Target, a DUF1798 family protein from Staphylococcus: MYNDMIAVNQAIQQRFQLAKQGHTFNFETEIKPFVAKVDALVSSFKQQFHIVTSYPYFNSHKFNRFIQLIEEVSVECHYKNTSIKVFNDKIKVITHDLNYLKQMSEQKNV

Starting nanobody (VHH), numbered sequentially along the chain: EVQLVESGGGVVQPGRSLRLSCAASGFTFSDYNMHWVRQAPGKGLEWIGNILGSLFTNYNPSLKSLVTISRDDSTNTLYLQMNSLRAEDTAIYYCARSEIGSLEFDYWGKGTLVTVSS

In silico complex, binder last:
């Protein structure tokens, strides 16, 4: 699960690089199917709410913000006009949280 | 030892479809990103696309309507489906892996030759 969450974070960043290089994503064949896959993964992750919010420093507020940031960047990565600074700041938070969550899941499951 | 072995290449007629396979061994396949790259005669390497984790494919924009990448973690196999093949798709096709969180290829296969010719 966290490997796929890390992979989506990479895929979002790769799409943003393509968008900044001038690639235009087709909404029906590229953006919509990608966002649908992200939404499905997020829905599966939400089943972990009680486990994840039991971790130190990861309450329900942070859980909801983490989900919100992923949902935002999954759309925003497709557009050249997305602010590089704002996008990268969101990615930094997502990346930090994913590293923390993976680390906690490995400790709890040992 | 890490091994990546491509198969399914050969001579095909223009307009036909071909599916290439990449058999992986010596590592936990599901923990790695997988990539396809090709090299046409006399040209440099051309990235075809990848599958990041189990769900997220990305493609070279020039090829995206012609190719589909998938993986089967239960059989440790990566696939490349190619449709509407043209003479310009003649190349050696390689699979490669990278660690989750990285796009640097750390192992490559030996390649499989696809020749599109009437």
């Amino acid at each position: 699960m966290y490997n796929d969450m890390i992979a989506v974070n990479q895929a979002i960043q790769q799409r943003f690089q393509l968008a900044k290089q001038g690639h235009t994503f087709n909404f029906e064949t590229e953006i919509k199917p990608f966002v649908a896959k992200v939404d499905a993964l997020v829905s599966s992750f939400k089943q972990q709410f009680h486990i994840v919010t039991s971790y130190p420093y990861f309450n329900s507020h942070k859980f909801n913000r983490f989900i919100q940031l992923i949902e935002e960047v999954s759309v925003e990565c497709h557009y050249k006009n997305t602010s590089i600074k704002v996008f990268n700041d969101k990615i930094k938070v997502i990346t930090h949280d994913l590293n923390y969550l993976k680390q906690m899941s490995e400790q709890k499951n040992v | 030892e890490v091994q990546l072995v491509e198969s399914g290449g050969g001579v095909v007629q223009p307009g036909r479809s071909l599916r290439l396979s990449c058999a992986a061994s010596g590592f936990t396949f599901s923990d790695y990103n997988m990539h396809w790259v090709r090299q046409a005669p006399g040209k440099g390497l051309e990235w075809i696309g990848n599958i990041l984790g189990s769900l997220f494919t990305n493609y070279n924009p020039s090829l995206k309507s012609l190719v589909t990448i998938s993986r089967d973690d239960s059989t440790n196999t990566l696939y490349l489906q190619m449709n509407s093949l043209r003479a310009e798709d003649t190349a050696i096709y390689y699979c490669a892996r990278s660690e989750i969180g990285s796009l640097e290829f750390d192992y490559w296969g030996k390649g499989t030759l696809v020749t599109v010719s009437s």

All structures and changes in binding were predictions, not measurements.

## Mutant 1: Asn58Asp

Binder Asn58, in CDR2, lay against target Gln14 and hydrogen-bonded to it. Its replacement with aspartate brought a large predicted gain, and this mutant became the parent.

Asp58 instead rested against target Arg15 and formed a salt bridge with it. Binder Trp47 gained contact with target Gln14, while binder Leu52 lost its contact with target Ala7 and binder Lys64 its hydrogen bond to target His23. Aspartate is nearly the same shape as asparagine, so the new charge pair was the likely source of the gain.

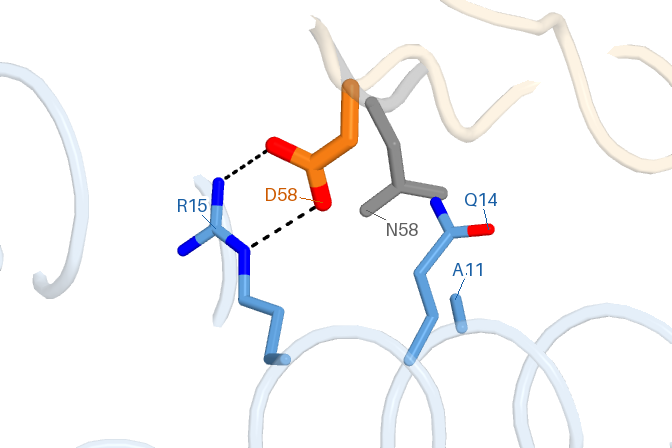
Asn58Asp, with the old side chain in gray, the new one in orange, and target Ala11, Gln14 and Arg15 in blue. Dashes in these pictures mark polar contacts in a single prediction; the text goes by what most predictions agree on, which may be fewer bonds.

## Mutant 2: Asn33Ser/Gly53Thr

In the parent, CDR1 Asn33 hydrogen-bonded to target Gln10, and CDR2 Gly53 only grazed target Asp4 and Ala7. With serine and threonine in their places, the design was far less likely to bind, by the model, and was dropped.

No reliable binding position emerged. Serine may have been too short to reach Gln10, or threonine may have crowded the loop, but the two effects could not be separated.

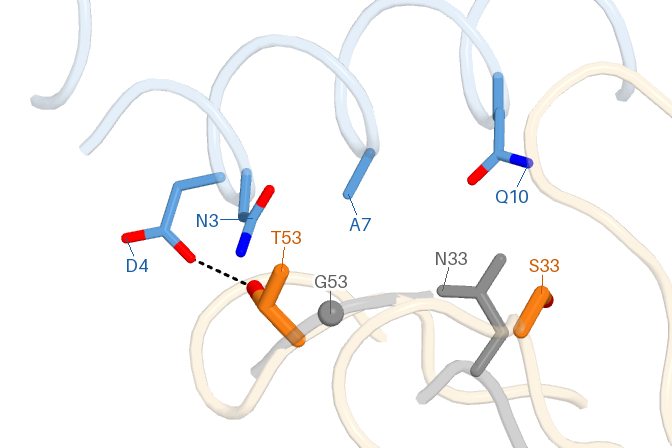
Asn33Ser/Gly53Thr, with target Asn3, Asp4, Ala7 and Gln10.

## Mutant 3: Asn33His/Leu52Val

Histidine replaced binder Asn33, the partner of target Gln10, and valine replaced CDR2 Leu52, which leaned on target Gln10 and Ala11. The pair underperformed the parent in silico by a wide margin and was not kept.

The model could not place this binder with any certainty. A ring may have been a poor stand-in for the amide, and the shorter valine may have left a gap; either could have been responsible.

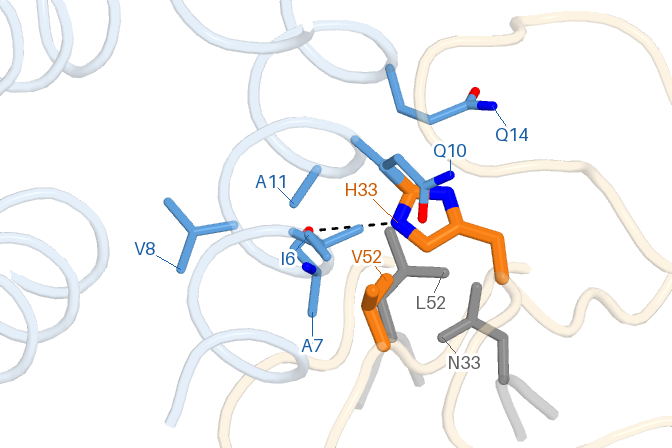
Asn33His/Leu52Val, with target residues including Ala7, Gln10, Ala11 and Gln14.

## Mutant 4: Ile100Tyr

Binder Ile100, in CDR3, sat against target Asn3 and Ile6. When it became tyrosine, the modelled interface deteriorated sharply, so the parent kept isoleucine.

Tyr100 touched the same residues, and the contacts did not explain the loss.

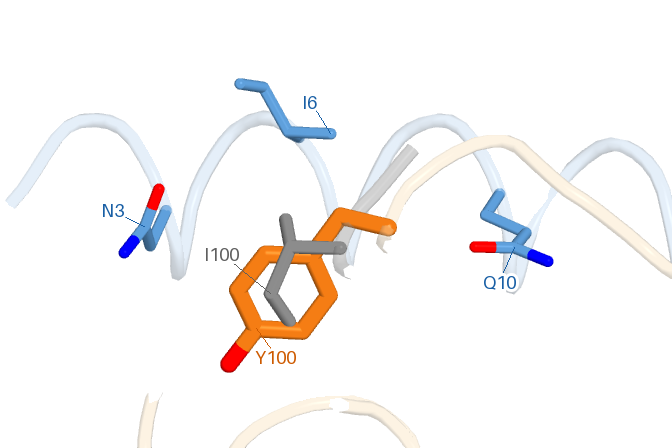
Ile100Tyr beside target Asn3, Ile6 and Gln10.

## Mutant 5: Leu55Asp

Aspartate replaced CDR2 Leu55, which made a backbone hydrogen bond to target Lys37. Predicted binding was essentially unchanged, and the parent stayed.

Asp55 kept that bond and also settled against Lys37. Binder Ser54 gained a backbone hydrogen bond to target Asp4, and binder Lys64 touched and hydrogen-bonded to target His23, but binder Phe56 lost contact with target Val38. These shifts may have cancelled out, and no salt bridge to Lys37 appeared.

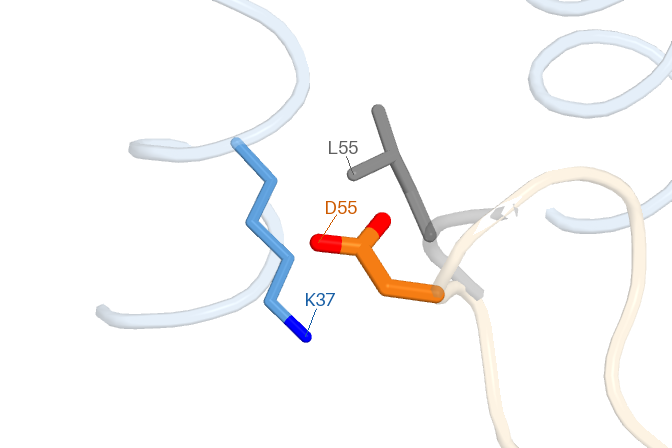
Leu55Asp beside target Lys37.

## Mutant 6: Leu103Tyr

CDR3 Leu103, in only glancing contact with target Gln10 and Gln14, was changed to tyrosine. The modelled interface improved, and the replacement joined Asp58 in the new parent.

Tyr103 lay against Gln10. Its longer, flat side chain probably covered a surface that leucine had scarcely reached, since aromatic rings can stack well on glutamine amides.

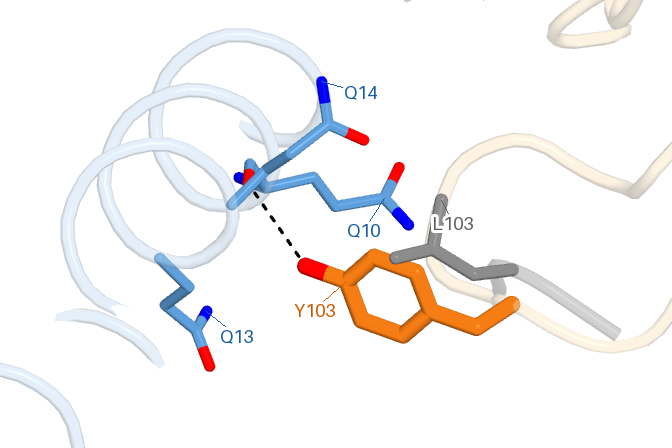
Leu103Tyr, with target Gln10, Gln13 and Gln14.

## Mutant 7: Gly101Leu

CDR3 Gly101 made a backbone hydrogen bond to target Gln10. Leucine at this position produced a large predicted loss and was discarded.

Leu101 touched target Ile6, but the backbone bonds from binder positions 101 and 102 to Gln10 disappeared, as did the bond from binder Asp31 to target Asn3. Binder Ile100 gained a backbone bond to Gln10, and binder Leu55 and Phe56 reached target Asp4 and Ala7, respectively. The added side chain probably pushed the loop out of a better arrangement that glycine had allowed.

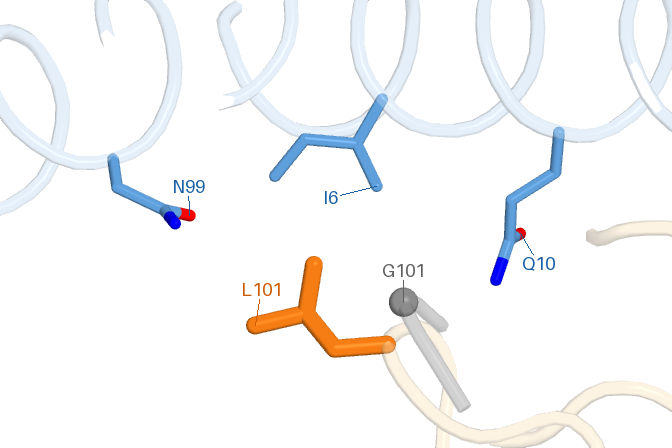
Gly101Leu, with target Ile6, Gln10 and Asn99.

## Mutant 8: Asp58Tyr

Tyrosine took the place of binder Asp58, the salt-bridge partner of target Arg15. By the model, the mutant was much less likely to bind, and aspartate was retained.

The complex had no dependable predicted arrangement. Removal of the charge was a likely cause, consistent with mutant 1, and the ring's bulk may have added to the cost.

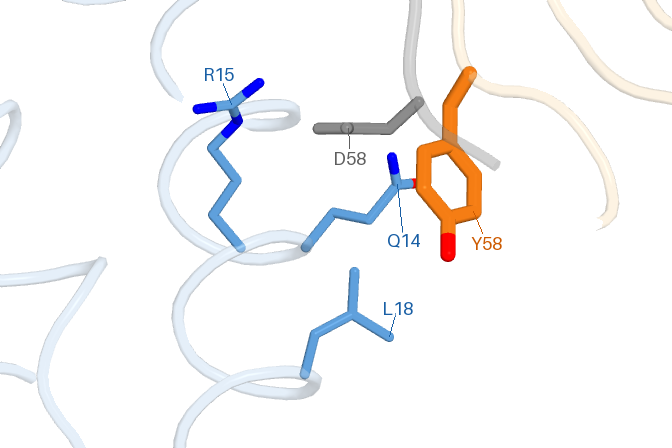
Asp58Tyr, with target Gln14, Arg15 and Leu18.

## Mutant 9: Tyr103Asn

Binder Tyr103, resting on target Gln10, was exchanged for asparagine. This mutant underperformed in silico and was set aside.

Asn103 hardly reached Gln10, much like the original leucine. That supported the idea that this position benefited from a large ring.

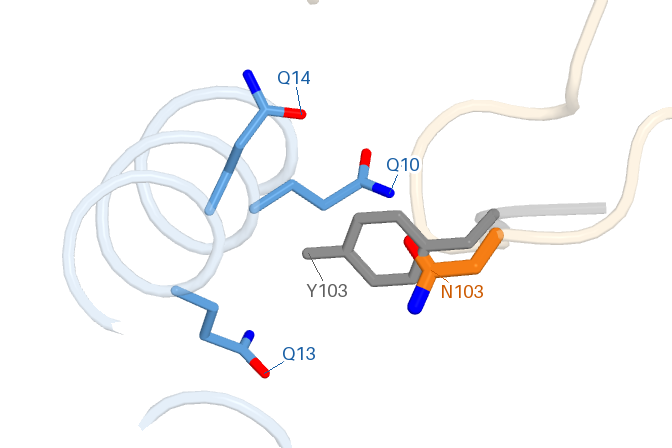
Tyr103Asn, with target Gln10, Gln13 and Gln14.

## Mutant 10: Ile100Tyr/Tyr103Phe

Both replacements fell in CDR3, where Ile100 now touched target Asn3, Ile6 and Ala7, and Tyr103 touched target Gln10. The mutant performed about level with the parent in silico and was not carried forward.

Tyr100 contacted Asn3 and Ala7 but not Ile6, while Phe103 spanned target Gln10 and Gln14. Binder Leu55 and Phe56 picked up target Asp4 and Ala7, respectively, and binder Asp31 lost its hydrogen bond to Asn3. Ile100Tyr had been costly alongside Leu103, so its effect may have depended on context, or Phe103 may have offset it. Phenylalanine was not tested alone.

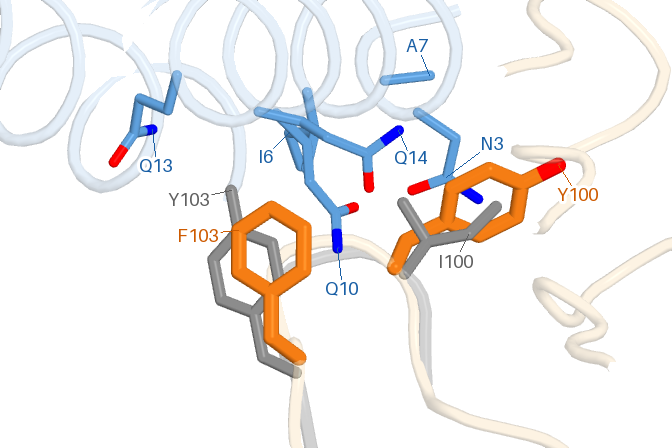
Ile100Tyr/Tyr103Phe, with target Asn3, Ile6, Ala7, Gln10, Gln13 and Gln14.

## Mutant 11: Leu55Trp

Binder Leu55, with its backbone hydrogen bond to target Lys37, became tryptophan. The result was a predicted loss, leaving the parent unchanged.

Trp55 preserved the bond and added contact with target Lys37 and Leu41. The contacts did not account for the loss, but they showed that touching more of the target need not help.

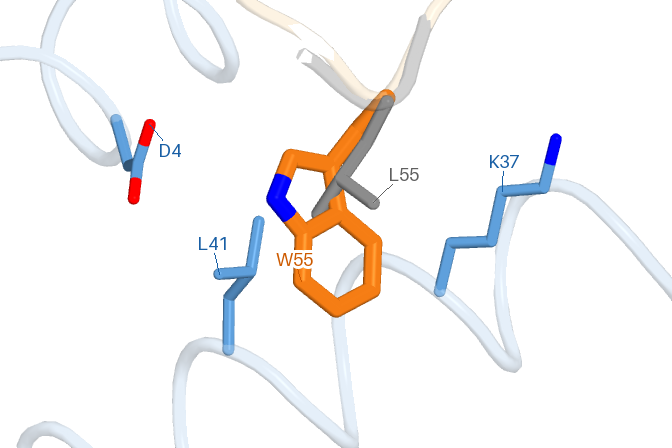
Leu55Trp, with target Asp4, Lys37 and Leu41.

## Mutant 12: Phe56Asn

CDR2 Phe56 nestled among target Val8, Ala11, Phe34, Lys37 and Val38, all in helices. With asparagine there, the modelled interface deteriorated severely, and the mutant was rejected.

No convincing complex was found. A small polar amide presumably could not fill the mostly hydrophobic pocket that the ring had occupied.

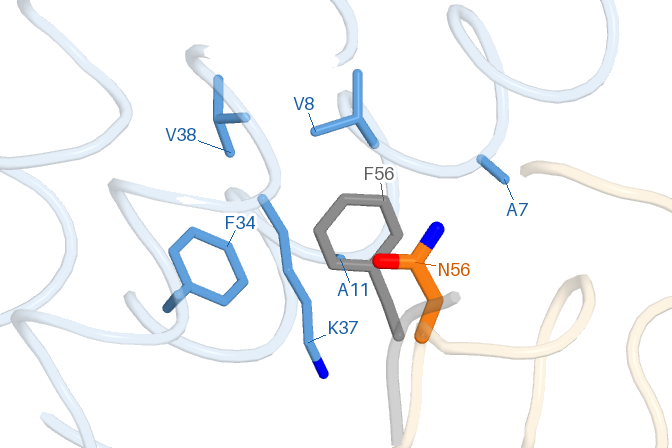
Phe56Asn laid onto the parent's pose, with target Ala7, Val8, Ala11, Phe34, Lys37 and Val38.

## Mutant 13: Leu55Glu/Phe105Leu

Glutamate replaced binder Leu55, still backbone-bonded to target Lys37, and leucine replaced CDR3 Phe105, which had no consistent contact with the target. The double mutant outperformed the parent in silico and succeeded it.

Glu55 kept the backbone bond and lay against Lys37, while Leu105 likewise had no lasting target contact. An acid near lysine might have helped, although no salt bridge appeared and the shorter aspartate had made no clear difference. Leu105 might instead have influenced the shape of CDR3. Neither replacement could be credited alone.

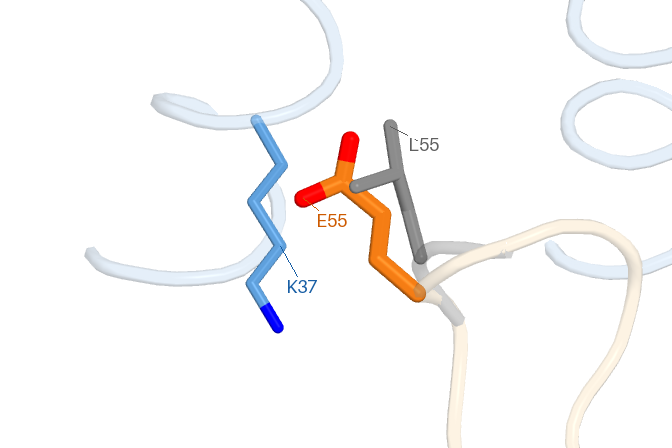
Leu55Glu beside target Lys37.

## Mutant 14: Phe56Met

Binder Phe56, still surrounded by target Val8, Ala11, Phe34, Lys37 and Val38, was changed to methionine. A large predicted loss followed, and phenylalanine stayed.

The binder's placement became uncertain. Since both a polar and a nonpolar replacement had fared poorly, the pocket probably favored the ring's size and rigid shape as well as its hydrophobicity.

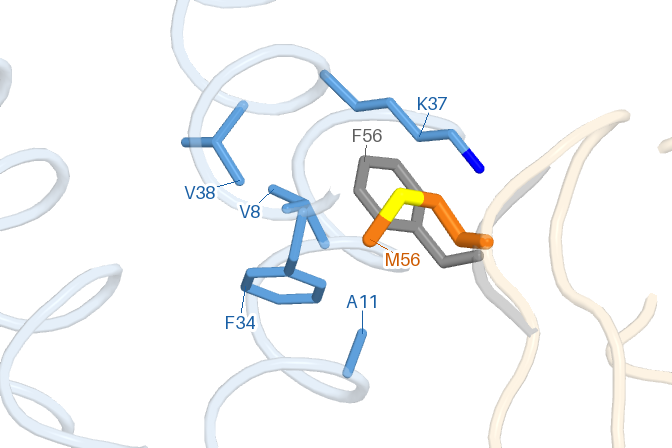
Phe56Met laid onto the parent's pose, with target Val8, Ala11, Phe34, Lys37 and Val38.

## Mutant 15: Gly53Tyr/Asp58Glu

Binder Gly53, which brushed target Asp4 and Ala7, became tyrosine, and binder Asp58, paired with target Arg15, became glutamate. The model rated the combination far less likely to bind, and it was not adopted.

There was no trustworthy complex to inspect. Glutamate preserved the charge, which made crowding at position 53 a plausible cause, as in mutant 2. The longer acid could also have spoiled the salt bridge's geometry.

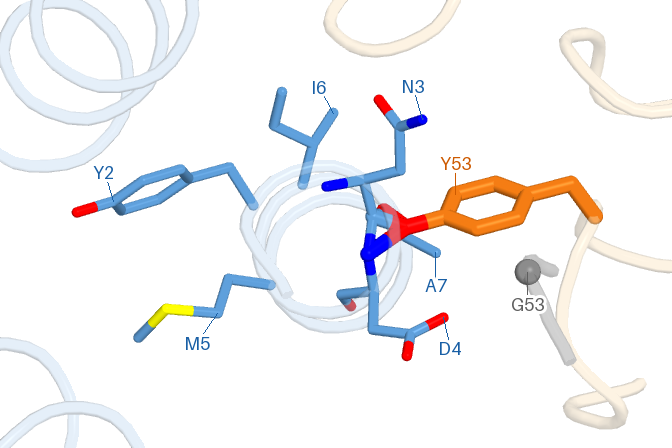
Gly53Tyr, with target Tyr2 through Ala7.

## Mutant 16: Ser54Asp

CDR2 Ser54 hydrogen-bonded to target Asp4. Its aspartate replacement greatly underperformed in silico, so the parent was retained.

The model did not settle on a binding mode. Exchanging a hydroxyl for a carboxylate probably removed a hydrogen-bond donor and brought two negative charges together.

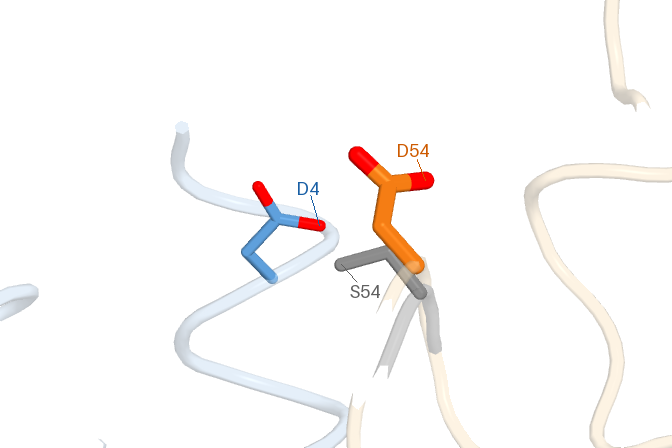
Ser54Asp beside target Asp4.

## Final design

The best design was mutant 13: EVQLVESGGGVVQPGRSLRLSCAASGFTFSDYNMHWVRQAPGKGLEWIGNILGSEFTDYNPSLKSLVTISRDDSTNTLYLQMNSLRAEDTAIYYCARSEIGSYELDYWGKGTLVTVSS

It carried Leu55Glu/Asn58Asp/Leu103Tyr/Phe105Leu and showed a large predicted gain over the start. In its confidently modelled interface, binder Tyr103 also hydrogen-bonded to target Gln13.

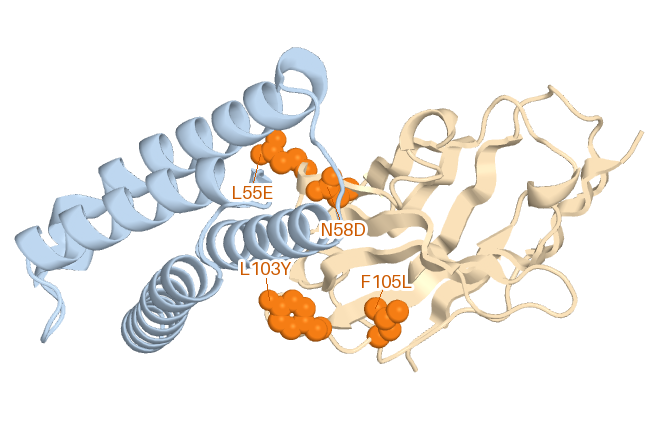
The final complex, with the target in pale blue, the binder in pale orange, and the side chains that differ from the start as orange spheres.

## What the target favored

In the binder's CDR2, the predictions favored phenylalanine at 56 for the hydrophobic pocket, aspartate at 58 opposite target Arg15, and a small hydrogen-bond donor, serine, at 54 beside target Asp4. In CDR3, they favored isoleucine at 100 against target Ile6, glycine at 101 for backbone bonding to target Gln10, and an aromatic ring at 103 over that same glutamine. Binder position 55 tolerated an acid, though Glu55 gave a predicted gain only in a mutant that also carried Leu105.

The predictions argued against removing the ring at 56, placing an acid at 54, shrinking 103, or adding bulk through Trp55, Tyr58 or Leu101. Tyr100 was tolerated only in the mutant with Phe103. Keeping binder Asn33, Leu52 and Gly53 also looked safer, although they had been changed only in double mutants.